Student: A lysine on the target sits between acidic side chains from the antibody's heavy and light chains. What proteins are we looking at?

The target sequence is: DYKSLLQEYVQKKYKISPNYKLDKEIGPDHDKVFCVELYVGEKFISNGKGKSKKEAEMRAAEVALKAMED

The starting antibody Fv is: VH: QVQLVQSGAEVKKPGASVKVSCKASGYTFTVYLINWMRQAPGQGLEWMGWINPGNGKTTYADKFQGRVTFTLDTSISTAYMELSRLRSDDTAVYYCARALDPFSFQSPFDIWGQGTLVTVSS VL: DVVMTQSPLSLPVTLGQPASISCRSSQSLVHSDGFNFLHWYLQKPGQSPQLLIYEASNRESGVPDRFSGSGSGTDFTLKISRVEAEDVGVYYCMQSYQTPFTFGQGTKLEIK

Predicted structure:
């Protein structure tokens, strides 16, 4: 999964873990969209959105890992 | 292909401002820092600062603080550098460059724009 | 600011012979775990700089193996084992250990 892969990459070189911060929740209580921010140390990397915090975090990690594809 | 394409050459008078654009293509614009450098004719390279396209935060070299502003239009994957109160010693080629490592502030630059000559003369 | 000093500033070299460029920083560029935030660029005539060596000794993709980097802390060296005509240009070292990032003055390599 993308969160585990990102953690492995970042820990190998930087000896720290990625950090996910909840930015905001949008919508009614029973149908919320979660928005999270992904950081490595103090550096902002990406955002993610999802119907759960876990989904939003997975999306943020996916953006970061796919940016490394070339 | 990954590239940065800059706006064309400019001629300005002292006291004016200039705004140079840097359009990115072929990669995820929001993940990599954009650094700005300049090079006076026949001289070496000077780092001016960076902007993080993911969140818009900037760091400026102290020498340019108060005169330079970095901005973005993420809808067209473009970064801008504006330098105000121009002096003749601001005559230089200005470059944008992408940080090699998306996870570090301490990264070298792997992709450079072609450069934009700004000439300041009375 | 970290001052980066290159030598020589002008380097005429016979085609096929080795070349060596020195870069010295006014303070250490190594993290306590051994990482060196020192990089080398080549600016060919009329072109933008291109990354050659990052973190003192790693060759960027597409850079020929005749280029090598070495050194740690405050003293760094770029070597070209056999100079070719395409190697002409100005070589810069740069530190990214701390802001502002700073470059050496440049070394102009020419074929004599």
């Amino acid at each position: 999964d993308y969160k585990s892969l990102l953690q492995e990459y970042v820990q190998k070189k930087y000896k720290i873990s990625p950090n996910y911060k909840l930015d905001k929740e949008i919508g009614p209580d029973h149908d919320k969209v979660f928005c999270v921010e992904l950081y490595v140390g103090e550096k902002f990397i990406s955002n993610g959105k999802g119907k759960s915090k876990k989904e939003a975090e997975m999306r943020a990690a996916e953006v970061a890992l796919k940016a490394m594809e070339d | 292909q990954v590239q940065l394409v800059q706006s064309g050459a400019e001629v300005k008078k002292p006291g004016a401002s200039v705004k140079v654009s840097c359009k990115a293509s072929g990669y995820t614009f929001t993940v990599y820092l954009i650094n700005w450098m300049r090079q006076a004719p026949g001289q070496g390279l000077e780092w001016m600062g960076w902007i993080n396209p993911g969140n818009g935060k900037t760091t400026y070299a102290d020498k340019f603080q108060g005169r330079v502003t970095f901005t973005l239009d993420t809808s067209i994957s473009t970064a801008y550098m504006e330098l105000s109160r121009l002096r003749s010693d601001d005559t230089a080629v200005y470059y944008c460059a992408r940080a090699l490592d998306p996870f570090s502030f301490q990264s070298p630059f792997d992709i450079w724009g072609q450069g934009t000559l700004v000439t300041v003369s009375s | 600011d970290v001052v980066m000093t290159q030598s020589p500033l002008s380097l005429p070299v016979t085609l096929g012979q080795p070349a060596s460029i020195s870069c010295r920083s006014s303070q250490s560029l190594v993290h306590s775990d051994g990482f060196n935030f020192l990089h080398w660029y080549l600016q060919k005539p009329g072109q933008s700089p291109q990354l050659l060596i990052y973190e003192a000794s790693n060759r960027e993709s597409g850079v020929p193996d005749r280029f090598s980097g070495s050194g740690s802390g405050t003293d760094f060296t770029l070597k070209i084992s056999r100079v070719e005509a395409e190697d002409v240009g100005v070589y810069y070292c740069m530190q990214s250990y701390q802001t502002p990032f700073t470059f050496g003055q440049g070394t102009k390599l020419e074929i004599k």

Tutor: That lysine is K13 in the double-stranded RNA-binding (DRBM) domain of Ribonuclease 3 from Borreliella afzelii. All structures and changes in binding here come from computation, not measurement. Antibody residues carry H: or L: for heavy or light chain, target residues have no prefix, and numbering is sequential along each chain.

Student: Each step edits the running best, initially the starting design. What does H:P102L in CDR-H3 do?

Tutor: It is predicted to destabilize the complex greatly. The proline's backbone hydrogen-bonds to K43, and the leucine variant has no reliable placement. Proline's rigidity may hold the loop in shape.

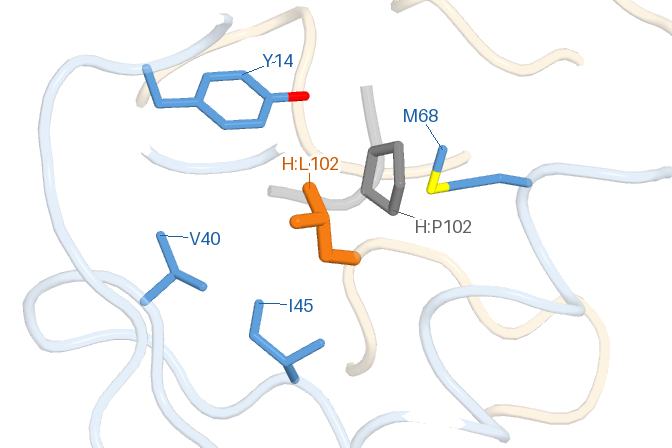
H:P102L, with the old side chain gray, the new one orange, and target residues Y14, V40, I45 and M68 blue. These views use one predicted model apiece and draw its polar contacts as dashes; the text follows the consensus of the predictions, so the two can differ.

Student: What about H:N55W in CDR-H2?

Tutor: Computed binding goes down sharply. Asparagine rests against F44, whereas tryptophan leaves the binding arrangement uncertain. The large ring may not fit there.

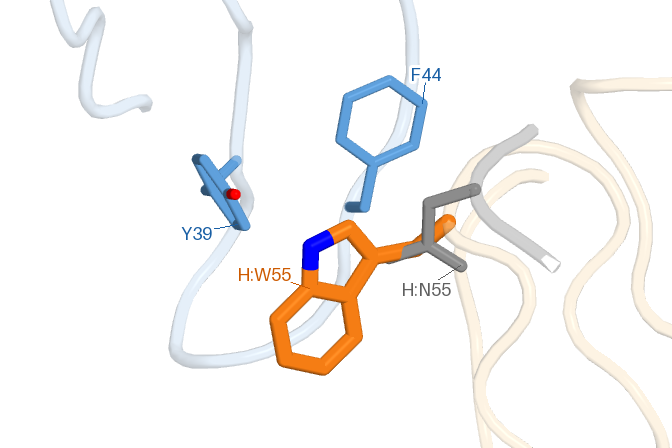
H:N55W overlaid on the earlier design's pose, near target Y39 and F44.

Student: And H:F105V in CDR-H3?

Tutor: It comes out far behind in the prediction. Phenylalanine lies against E42 and K43, and with valine no dependable complex emerges. A short, branched side chain probably cannot cover that surface.

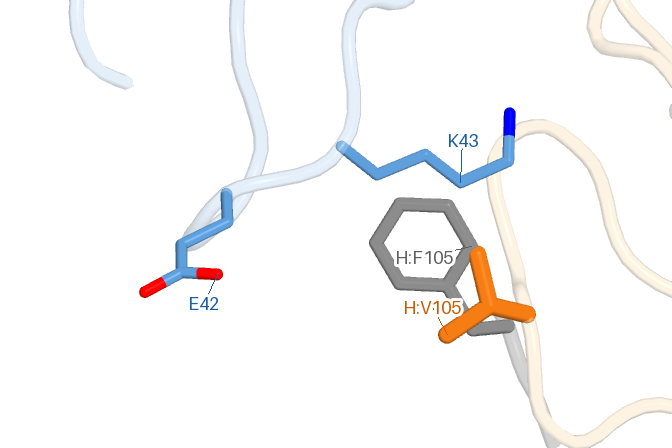
H:F105V laid onto the earlier design's pose, beside target E42 and K43.

Student: How does L:D33N in CDR-L1 fare?

Tutor: Computed binding goes up sharply, making this the running best. Aspartate has no lasting target contact, while asparagine hydrogen-bonds to the K13 backbone and leans on K15. Its amide can donate a hydrogen bond to a backbone carbonyl, which a charged aspartate cannot, and that may explain the gain.

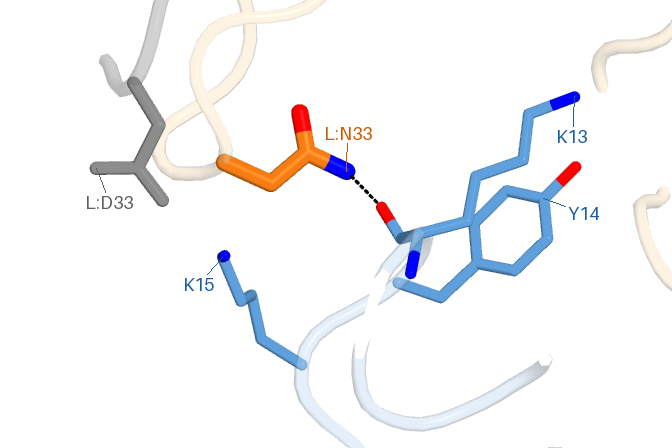
L:D33N with target K13, Y14 and K15.

Student: What happens with L:F35R in the same loop?

Tutor: It comes out about level in the prediction and is not kept. Phenylalanine contacts K13, while arginine contacts Y14. H:F103 trades V10 for Y14, H:S104 loses Y14, and the salt bridge from L:E55 to K13 disappears. The gains may offset the losses.

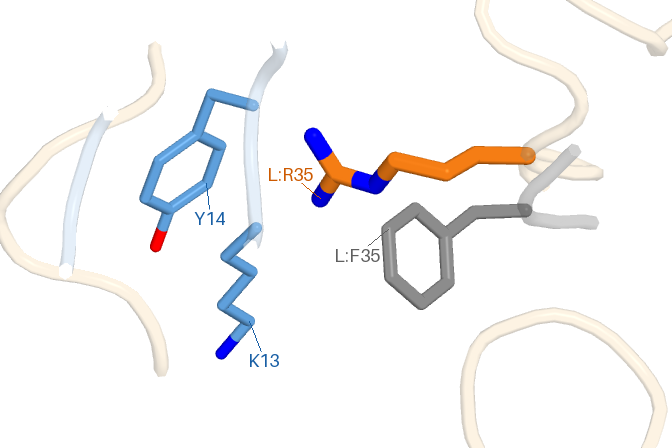
L:F35R with target K13 and Y14.

Student: Over in CDR-H1, what does H:T30Y do?

Tutor: It underperforms badly in silico. Threonine only grazes I45, and tyrosine merely brushes I45 and V63, while H:F103 loses contact with V10. The added bulk may shift the antibody, though these small changes hardly explain so large a drop.

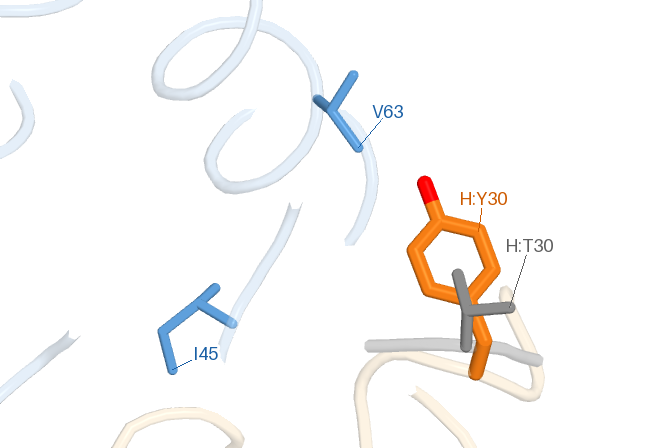
H:T30Y near target I45 and V63.

Student: What about H:P102W?

Tutor: Computed binding goes down steeply. Proline's backbone bond to K43 gives way to a complex that cannot be modelled reliably. As with leucine, losing the ring's restraint or adding bulk could be responsible.

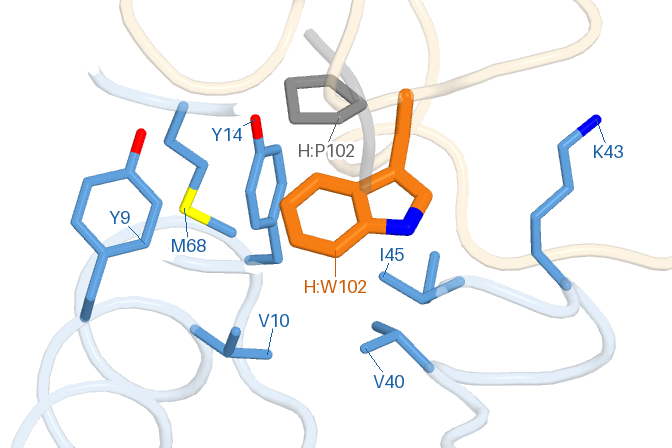
H:P102W among target Y9, V10, Y14, V40, K43, I45 and M68.

Student: And next door, H:D101V?

Tutor: It is predicted to destabilize the complex severely. Aspartate forms a salt bridge with K13 and both touches and hydrogen-bonds to Y14. The valine variant's placement is uncertain, plausibly because its side chain offers neither charge nor hydrogen bonding.

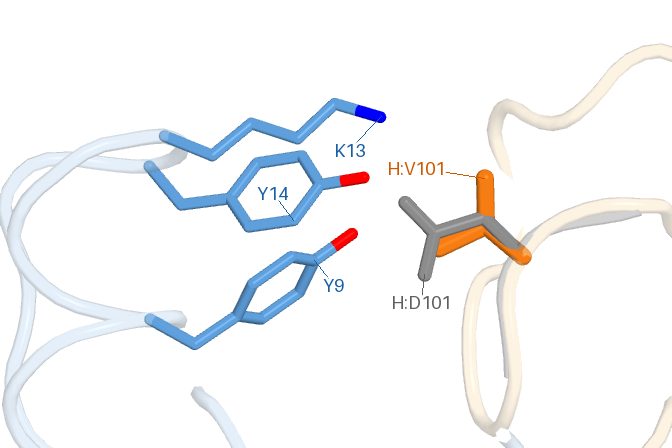
H:D101V overlaid on the earlier design's pose, with target Y9, K13 and Y14.

Student: How does H:L33F in CDR-H1 compare?

Tutor: The prediction puts it far behind. Leucine sits against K43, and phenylalanine yields no trustworthy arrangement. Lysine's long hydrocarbon stem makes a reasonable partner for leucine, but there may be no room for a rigid ring.

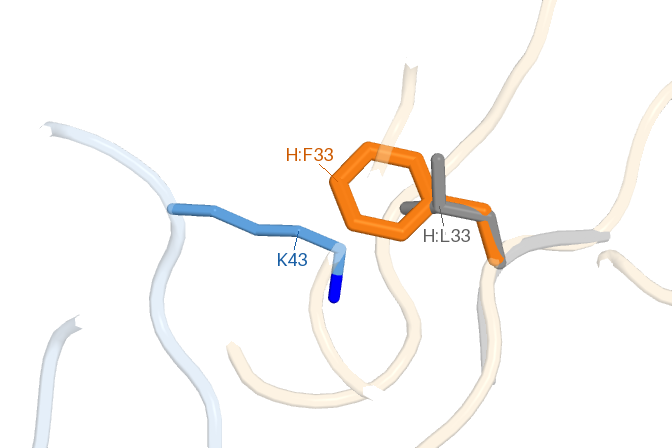
H:L33F laid onto the earlier design's pose, beside target K43.

Student: What comes of H:F103I in CDR-H3?

Tutor: It underperforms by a wide margin in silico. Phenylalanine nestles among L6, Y9, V10, V40, I45, A64 and M68, a hydrophobic pocket built from helices and strands. With isoleucine, the binding geometry is unresolved. Both are hydrophobic, so the ring's size and flat shape probably matter.

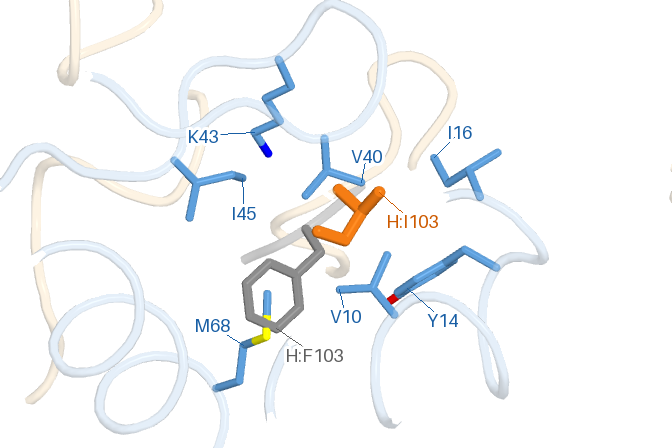
H:F103I among target V10, Y14, I16, V40, K43, I45 and M68.

Student: What does H:F105W do?

Tutor: Computed binding goes down. Where phenylalanine covers E42 and K43, tryptophan only skims K43, and H:D101 no longer rests against Y14. Together with valine, this suggests that the spot suits phenylalanine's dimensions better than something smaller or larger.

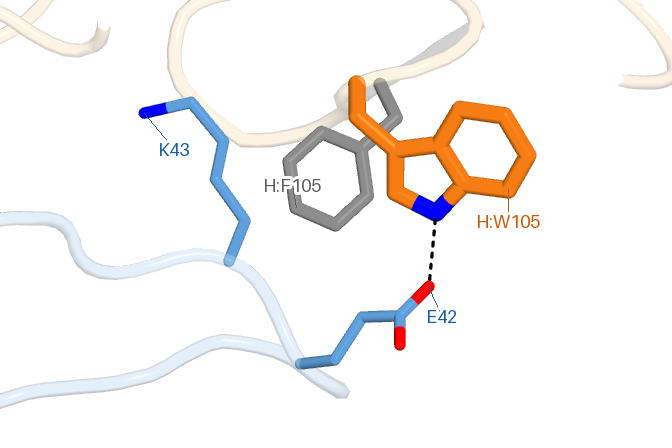
H:F105W beside target E42 and K43.

Student: And H:N55D?

Tutor: It is predicted to stabilize the complex, and joins L:D33N in the running best. Aspartate lies against F44 just as asparagine does, so the contacts do not explain the gain. Adding negative charge at nearly the same size might suit this lysine-rich target.

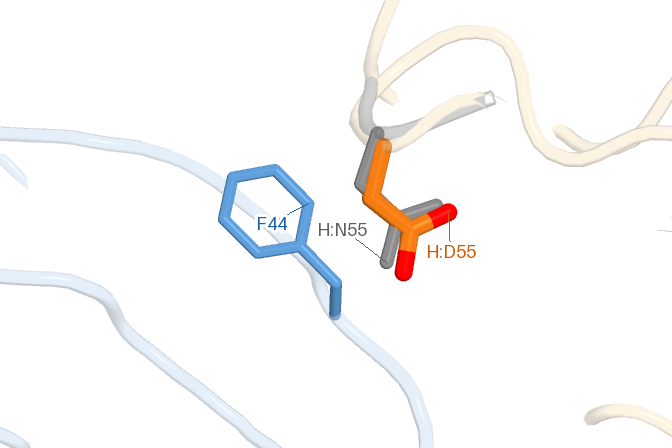
H:N55D beside target F44.

Student: How does H:P102F turn out?

Tutor: It falls far behind in the prediction. In the running best, proline touches M68 as well as bonding to K43 through its backbone, while the phenylalanine variant cannot be placed with any certainty. Leucine, tryptophan and phenylalanine all add bulk and free the backbone, so these steps cannot separate the two effects.

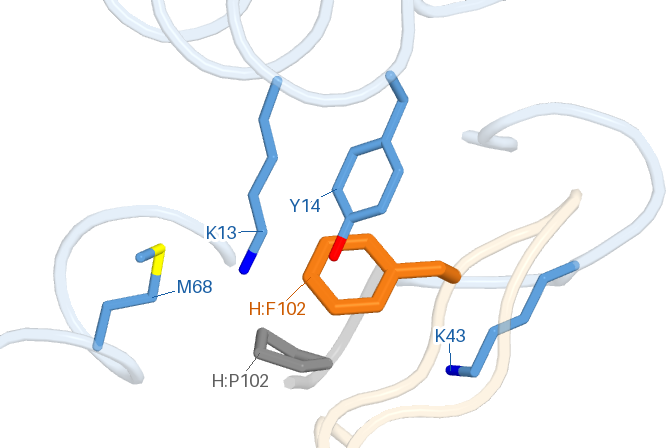
H:P102F overlaid on the earlier design's pose, with target K13, Y14, K43 and M68.

Student: What about H:Y32R in CDR-H1?

Tutor: Computed binding is essentially unchanged, so tyrosine stays. Tyrosine rests on A67 and hydrogen-bonds to its backbone, while arginine bonds to the backbones of A67 and D70. Elsewhere, H:R98 gains a bond to the D70 backbone, L:N33 recovers its lapsed bond to the K13 backbone, and H:T28 loses A67. The extra hydrogen bonds may only compensate for lost packing.

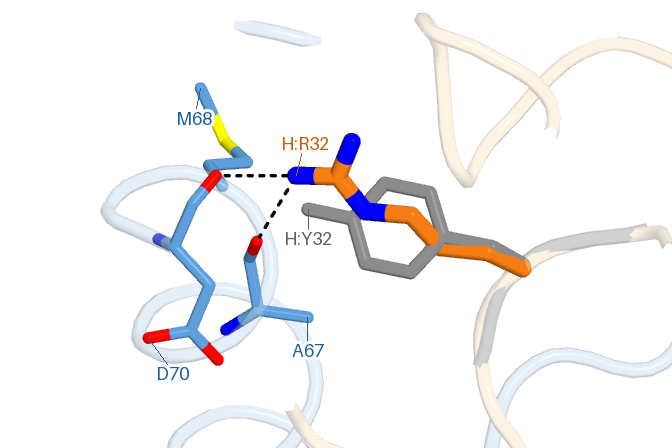
H:Y32R with target A67, M68 and D70.

Student: In CDR-L2, what does L:E55Q do?

Tutor: This edit underperforms in silico. Glutamate forms a salt bridge with K13, whereas glutamine keeps no regular target contact. H:S104 also loses Y14, though the H:V31 backbone gains a hydrogen bond to K43. Since glutamine is similar in size, the missing charge is the likely cause.

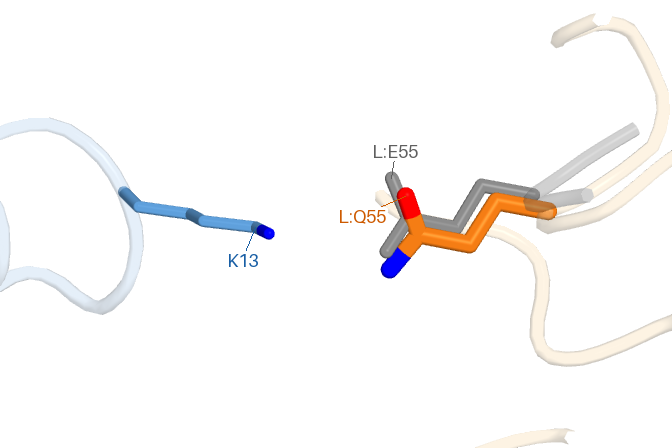
L:E55Q beside target K13.

Student: What happens when H:F103I is made on the current running best?

Tutor: Again, it is predicted to destabilize the complex greatly. Phenylalanine occupies the same hydrophobic pocket, and isoleucine again gives no reliable structure. Having H:D55 does not make up for the missing ring.

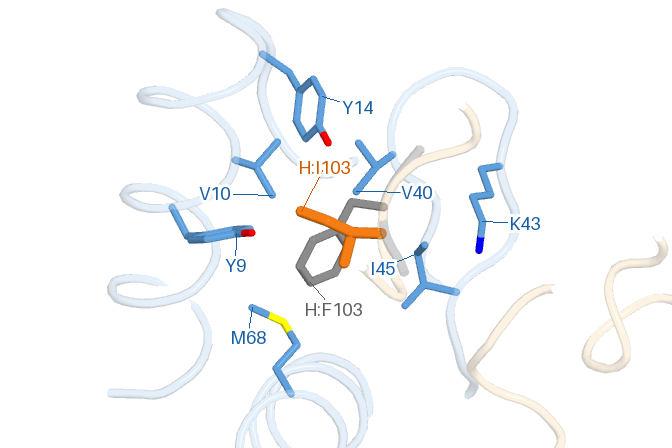
H:F103I among target Y9, V10, Y14, V40, K43, I45 and M68.

Student: And H:D55M?

Tutor: Computed binding goes down a long way. Methionine keeps aspartate's contact with F44, but H:F103 loses V10. Given the tryptophan result too, this position seems to prefer a short polar side chain, despite its aromatic neighbour on the target.

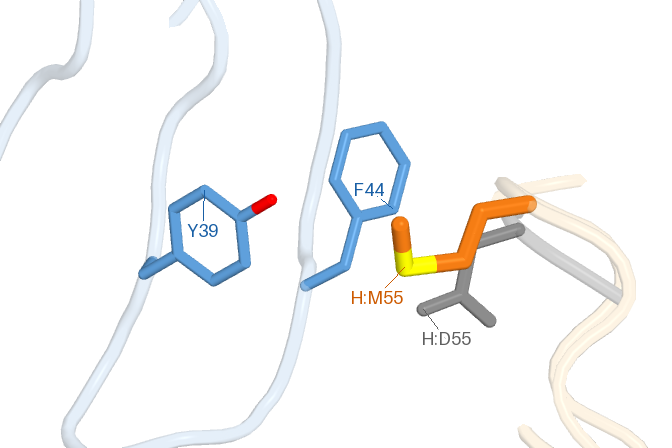
H:D55M near target Y39 and F44.

Student: How does L:F35I fare?

Tutor: It comes out ahead in the prediction and becomes the running best. Isoleucine keeps phenylalanine's contact with K13 and adds Y14, while L:N33 settles back against K15. Arginine also reaches Y14 without a net gain, so the advantage may lie in doing so while preserving the contacts around K13.

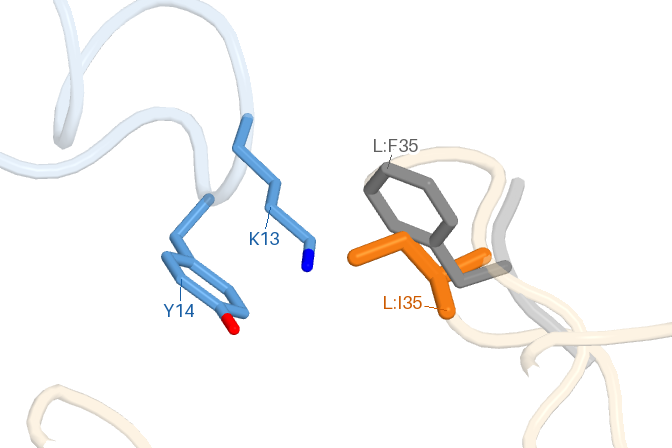
L:F35I with target K13 and Y14.

Student: Which design ranks best overall?

Tutor: The one carrying L:D33N, H:N55D and L:F35I. It far outperforms the start in silico, and its interface is modelled with confidence.

Its sequence is: VH: QVQLVQSGAEVKKPGASVKVSCKASGYTFTVYLINWMRQAPGQGLEWMGWINPGDGKTTYADKFQGRVTFTLDTSISTAYMELSRLRSDDTAVYYCARALDPFSFQSPFDIWGQGTLVTVSS VL: DVVMTQSPLSLPVTLGQPASISCRSSQSLVHSNGINFLHWYLQKPGQSPQLLIYEASNRESGVPDRFSGSGSGTDFTLKISRVEAEDVGVYYCMQSYQTPFTFGQGTKLEIK

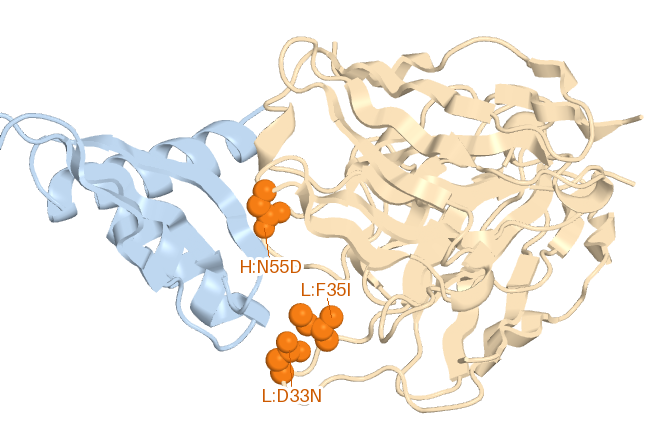
The whole final complex, with the target pale blue, the binder pale orange, and side chains that differ from the start as orange spheres.

Student: So what does this target want from a binder?

Tutor: The predictions favor an interface centred on CDR-H3. H:F103 supplies an aromatic ring for the hydrophobic pocket, H:P102 a compact, rigid residue beside K43 and M68, and H:F105 a ring sized for E42 and K43. Target K13 calls for acidic partners at H:D101 and L:E55, with H:D101 also hydrogen-bonding to Y9 and Y14 in the final model.

Around that core, they favor a neutral amide at L:N33 beside K15, a branched hydrophobic residue at L:I35 against K13 and Y14, and a short acidic one at H:D55 beside F44. They weigh against extra bulk at H:T30 or H:L33, large hydrophobic replacements for H:D55 or H:P102, resizing either CDR-H3 phenylalanine at the interface, and removing the charges that pair with K13.